# Fitting a nanobody to the helices of a bacterial HPt domain

A site built from helices presents a mixed chemical problem. On this target, a bacterial HPt domain-containing protein, leucines and valines lie among charged and polar side chains, with glycines leaving room close to the backbone. A binder has to cover the nonpolar surface without depriving nearby polar groups of partners.

Target sequence: MASLSSEPRITAPALDRPIDLVHLSRVAFGDRALEREVLGLFMRQSAIQLDRLKGARTAQTFGVAAHTLKGSALGIGAQHVAIIAAEAEALAGQHDTAEAFEVLARLEARVAESHLYISQLLAGGH

Starting nanobody (VHH): QVQLVESGGGLVQAGGSLRLSCAASGFTSIPFYMYWYRQAPGKEREWVAAIMLFGLFTEYADSVKGRFTISRDNAKNTVYLQMNSLKPEDTAVYYCYVEDEDEYWGQGTQVTVSA

Numbering runs sequentially along each chain and follows no antibody scheme. All structures and changes in binding described here came from computation, and none was measured. In each trial, a script made one substitution in the parent sequence, meaning the best nanobody so far. The starting design could not be placed on the target with confidence.

## Trial 1: Phe54Leu

Phe54Leu, in the nanobody's CDR2 loop, decreased predicted affinity. It traded an aromatic ring for a smaller, branched hydrocarbon. Neither version had a reliable pose, so the loss could not be traced to a contact.

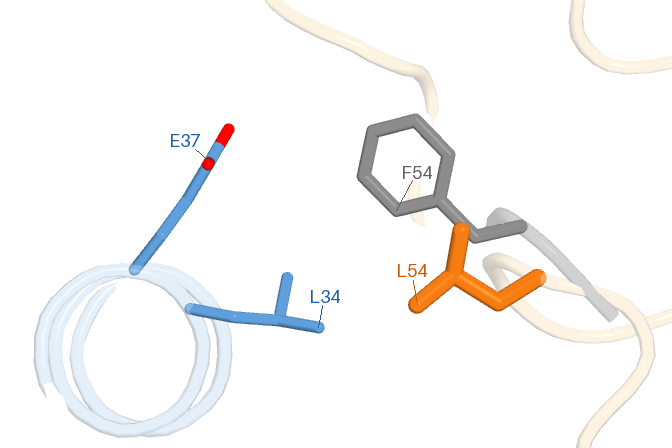
Phe54Leu with target Leu34 and Glu37, showing the old side chain in gray, the new one in orange and target residues in blue. Dashes in these pictures mark polar contacts in a single prediction; only those that persist from model to model count as bonds in the text.

## Trial 2: Ser29Phe

Ser29Phe, in CDR1, was expected to hurt binding. A small polar side chain became a bulky hydrophobic one, but the binding mode was uncertain both before and after, leaving the cause unknown.

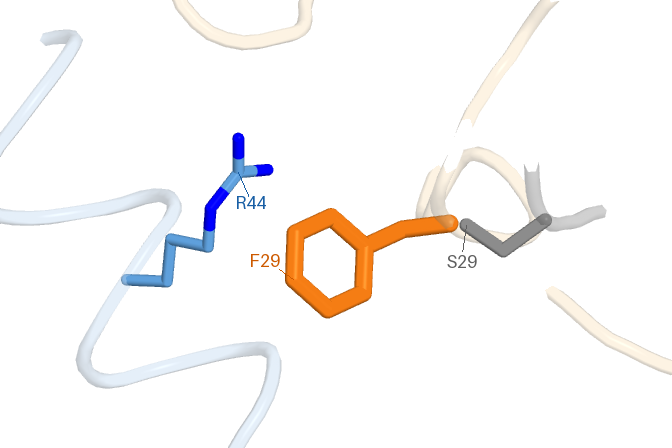
Ser29Phe with target Arg44.

## Trial 3: Tyr97Met

With Tyr97Met in CDR3, predicted affinity decreased. Flexible methionine lacks tyrosine's ring and hydroxyl, though without a dependable model of either complex, it was unclear which mattered.

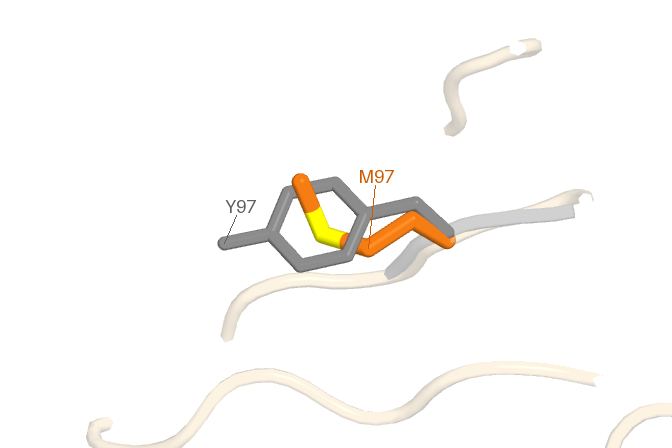
Tyr97Met, with the old binder laid onto the new pose and no target residue near enough to draw.

## Trial 4: Phe57Leu

The CDR2 substitution Phe57Leu was expected to hurt. It kept the position hydrophobic while removing its flat ring. Placement remained uncertain, and the starting design stayed the parent sequence.

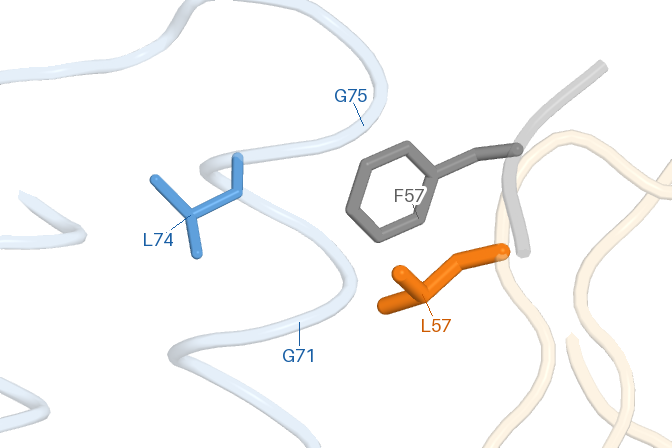
Phe57Leu with target Gly71, Leu74 and Gly75.

## Trial 5: Phe54Tyr

Phe54Tyr increased predicted affinity. Where the parent sequence had lacked a clear binding mode, this CDR2 tyrosine now rested against target Leu34, Glu37 and Val38 and formed a hydrogen bond to Glu37.

Tyrosine plausibly suited this mixed patch because its ring can cover hydrocarbon while its hydroxyl donates a hydrogen bond to a carboxylate. The substitution was carried forward.

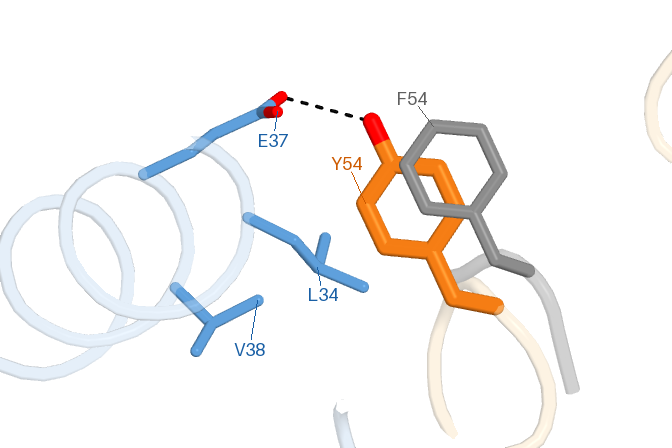
Phe54Tyr with target Leu34, Glu37 and Val38.

## Trial 6: Asp102Glu

Asp102Glu left predicted affinity about the same. Neither acid at this CDR3 position made a persistent contact with the target, so an extra methylene with the same charge probably had little to act on. The parent sequence kept Asp102.

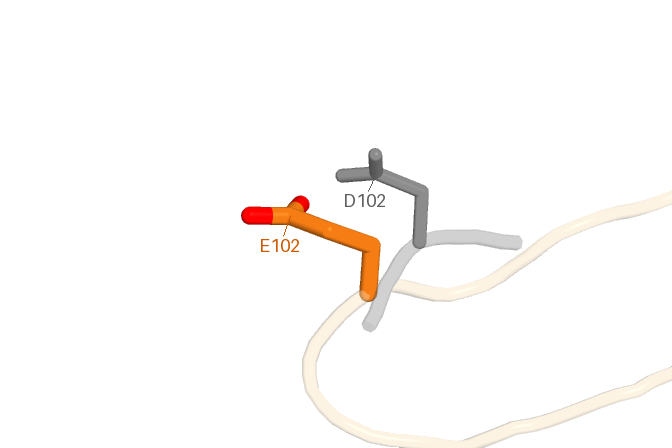
Asp102Glu, with no target residue near enough to draw.

## Trial 7: Tyr54Ser

Tyr54Ser was expected to hurt greatly. Tyrosine had touched target Leu34, Glu37 and Val38, whereas the serine variant had no reliable pose. Serine also carries a hydroxyl, but presumably holds it too near the backbone to reach Glu37 and offers little surface for packing.

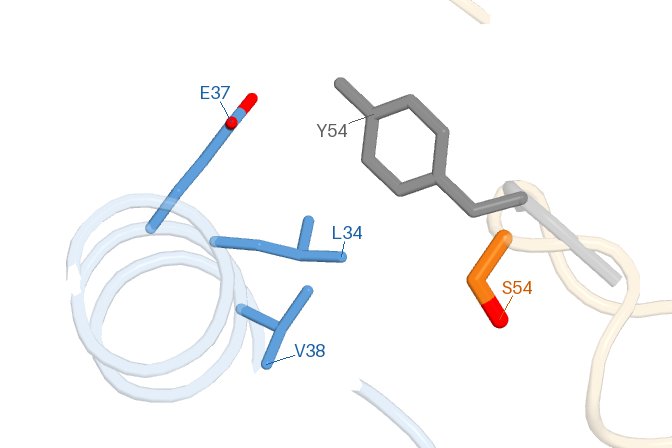
Tyr54Ser, with the variant laid onto the earlier design's pose, beside target Leu34, Glu37 and Val38.

## Trial 8: Tyr33Val

Predicted affinity decreased with Tyr33Val in CDR1. The tyrosine had lain against target Thr68, Gly71 and Ser72, and with valine the placement became uncertain. Such small target residues leave a shallow surface that a broad ring may cover better than a short, branched side chain.

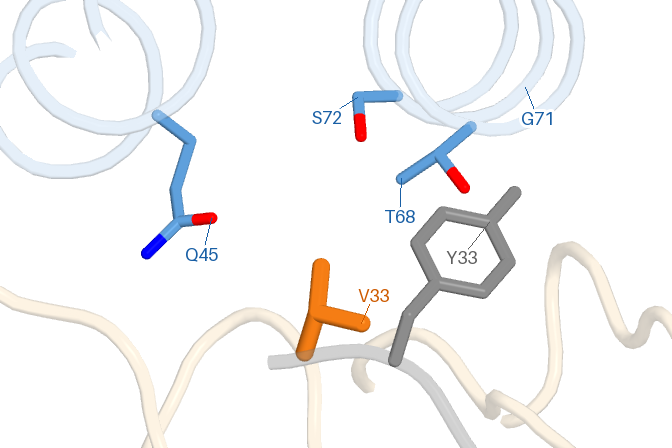
Tyr33Val with target Gln45, Thr68, Gly71 and Ser72.

## Trial 9: Tyr54Lys

Tyr54Lys was expected to hurt binding. Although lysine could in principle pair with target Glu37, it held no lasting contact, and tyrosine's packing and hydrogen bond were lost. The nanobody's Leu56 gained a contact with target Leu34, apparently too little to compensate. Opposite charge alone did not seem to replace a fitted ring.

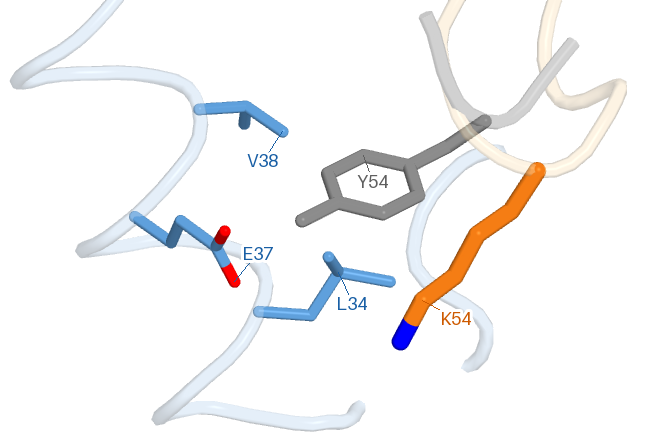
Tyr54Lys with target Leu34, Glu37 and Val38.

## Trial 10: Ala50Leu

Ala50Leu, in CDR2, lowered predicted affinity. Alanine had made no consistent target contact, and the leucine variant could not be placed reliably. Added bulk may have crowded neighboring side chains, but the contacts did not establish this.

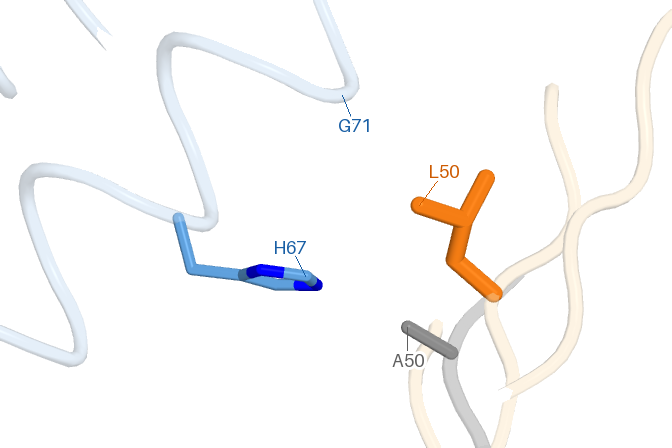
Ala50Leu with target His67 and Gly71.

## Trial 11: Asp100Tyr

Asp100Tyr in CDR3 was expected to make little difference. Aspartate had no stable target contact, and tyrosine only grazed target Arg44 and Ile48. So glancing a touch probably buried little surface, and the substitution was not kept.

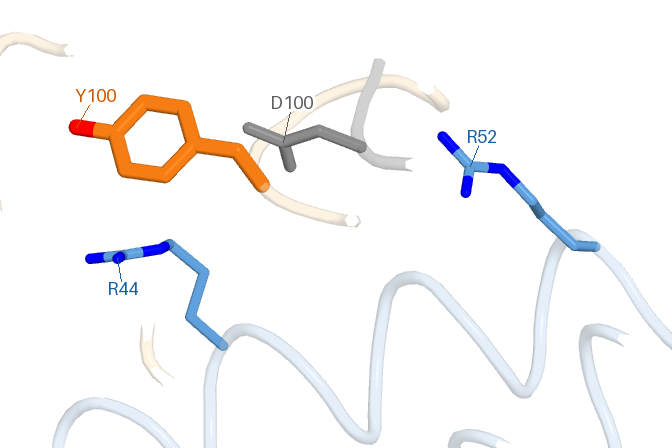
Asp100Tyr with target Arg44 and Arg52.

## Trial 12: Tyr54Gly

Tyr54Gly sharply decreased predicted affinity. Removing the side chain left nothing to cover target Leu34 and Val38 or to bond with Glu37, and the pose became uncertain. Glycine may also have loosened the CDR2 loop.

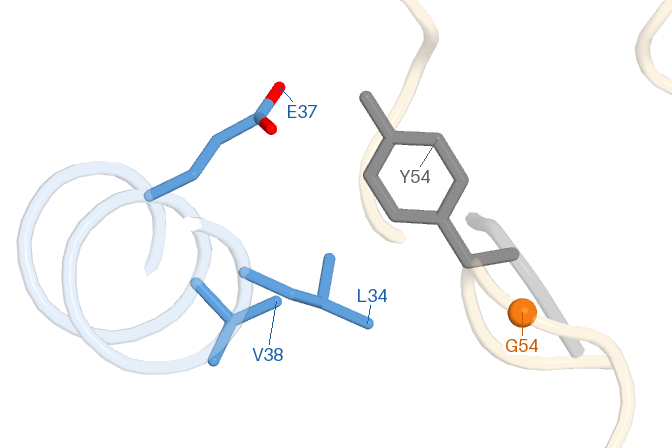
Tyr54Gly with target Leu34, Glu37 and Val38.

## Trial 13: Phe57Glu

Phe57Glu was expected to hurt badly. In the parent sequence, the ring had sat against target Gly71, Leu74 and Gly75, while the variant had no dependable binding mode. Glycines let a flat ring approach a helix closely, whereas a carboxylate there would probably shed water without gaining a charged partner.

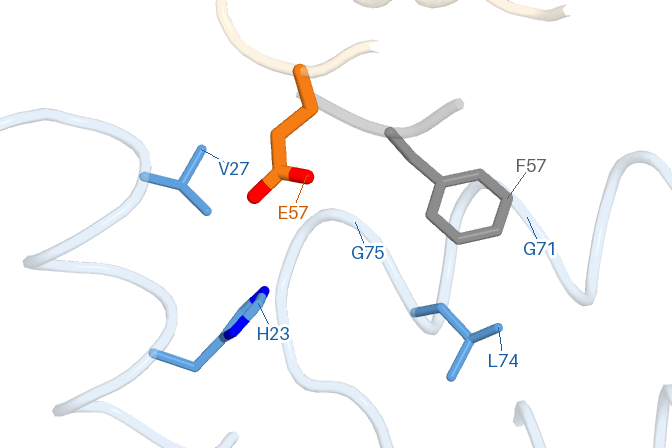
Phe57Glu with target His23, Val27, Gly71, Leu74 and Gly75.

## Trial 14: Tyr33Glu

Tyr33Glu brought a large decrease in predicted affinity. The ring's contacts with target Thr68, Gly71 and Ser72 gave way to an uncertain pose. Together with the valine result, this suggested that the patch favored a broad ring, with charge perhaps adding a further cost.

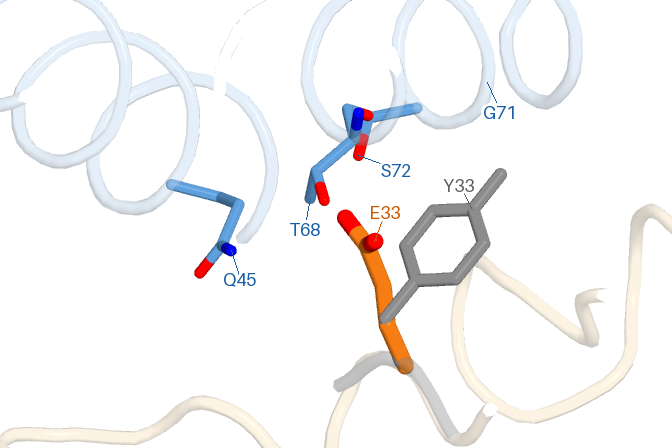
Tyr33Glu, with the variant laid onto the earlier design's pose, beside target Gln45, Thr68, Gly71 and Ser72.

## Trial 15: Phe32Glu

With Phe32Glu in CDR1, predicted affinity fell steeply. Phenylalanine had nestled against target Leu41, Gln45 and Ser72, and the glutamate variant could not be positioned with confidence. The likely cost was exchanging nonpolar packing for a charge beside a leucine.

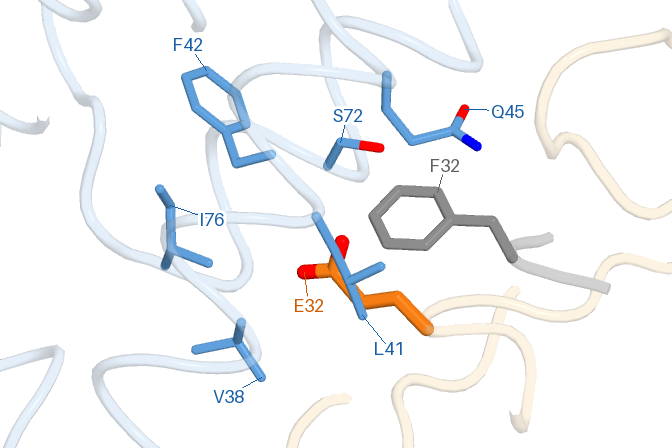
Phe32Glu with target Val38, Leu41, Phe42, Gln45, Ser72 and Ile76.

## Trial 16: Phe57Tyr

Phe57Tyr was expected to help greatly. Tyrosine covered the same target residues as phenylalanine: Gly71, Leu74 and Gly75. Elsewhere, the backbone of the nanobody's Glu101 gained a hydrogen bond to target Arg52.

The new hydroxyl had no identified partner, so local contacts did not explain the size of the gain, although the distant bond hinted at a change in how the nanobody sat. This variant, also carrying Tyr54, became the parent sequence.

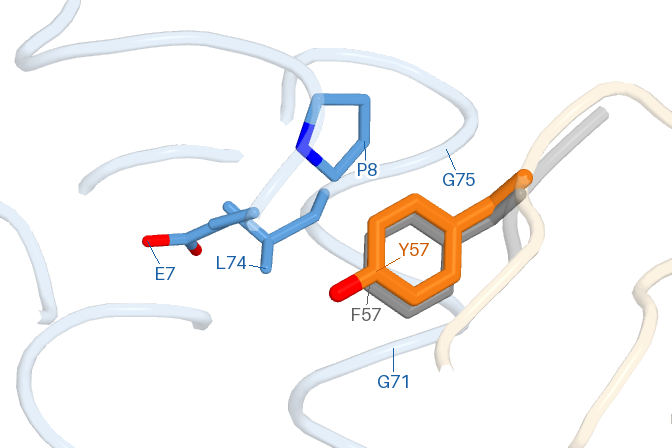
Phe57Tyr with target Glu7, Pro8, Gly71, Leu74 and Gly75.

## Trial 17: Ser29Phe

Ser29Phe, now made in the parent sequence with Tyr54 and Tyr57, greatly decreased predicted affinity. Serine had no persistent target contact, yet phenylalanine left the pose uncertain. Contacts did not account for this, though the losses in both backgrounds might reflect a disturbed CDR1 conformation.

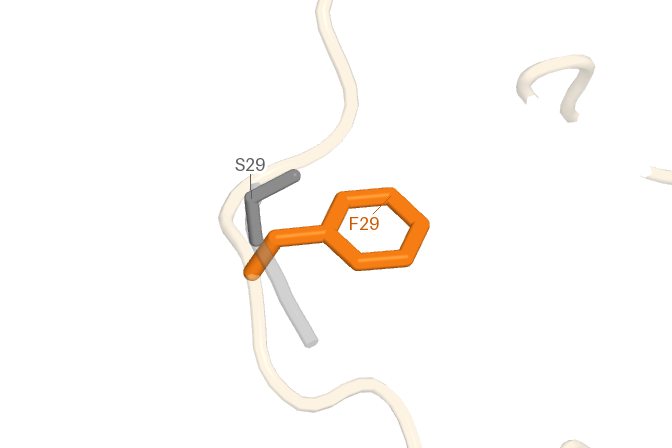
Ser29Phe, with no target residue near enough to draw.

## Trial 18: Tyr54Leu

Tyr54Leu was expected to hurt severely. The variant had no reliable pose to replace tyrosine's fit against target Leu34, Glu37 and Val38. Leucine is hydrophobic but has neither a ring nor a hydrogen-bond donor for Glu37, and the variants at this position suggested that both mattered.

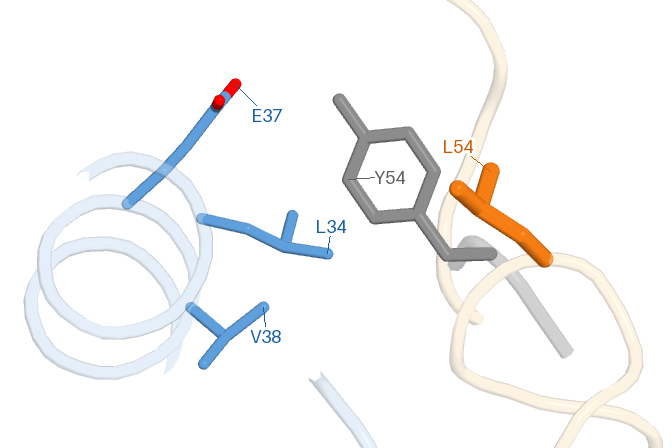
Tyr54Leu with target Leu34, Glu37 and Val38.

## The resulting design

The best design carried Phe54Tyr and Phe57Tyr. Its predicted affinity was far higher than that of the start, and its modelled interface was moderately confident.

Final sequence: QVQLVESGGGLVQAGGSLRLSCAASGFTSIPFYMYWYRQAPGKEREWVAAIMLYGLYTEYADSVKGRFTISRDNAKNTVYLQMNSLKPEDTAVYYCYVEDEDEYWGQGTQVTVSA

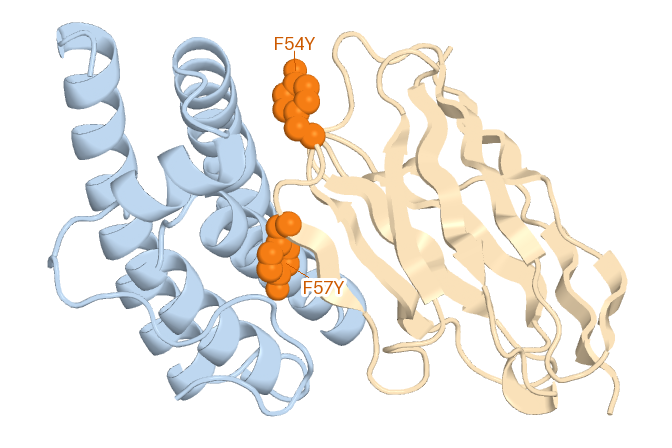
The whole final complex, with the target pale blue, the binder pale orange and side chains that differ from the start as orange spheres.

## What this target wants from a binder

The predictions favored aromatic side chains at four nanobody positions. Tyrosine was preferred at 54, where it could both cover target Leu34 and Val38 and bond with Glu37, and at 57, over target Gly71, Leu74 and Gly75. In CDR1, Phe32 met target Leu41, Phe42, Gln45 and Ser72, while Tyr33 lay on target Thr68 and Gly71.

Other contacts in the final model were less well tested. The nanobody's Tyr35, Trp47 and Glu59 gathered around target His67, with Tyr35 hydrogen bonding to target Thr68. Its Met52, Leu56 and Tyr97 added packing. Acids faced the target's basic residues, forming salt bridges from Glu59 to Lys70, Glu99 to Arg52, and Asp100 and Glu101 to Arg44, although Asp100 had been replaceable in an earlier parent sequence.

The predictions disfavored glutamate at nanobody positions 32, 33 and 57, every nonaromatic replacement tried at 33, 54, 57 and 97, and added bulk at 29 and 50. Above all, they favored rings against the helices' small and nonpolar residues, with a hydroxyl within reach of target Glu37.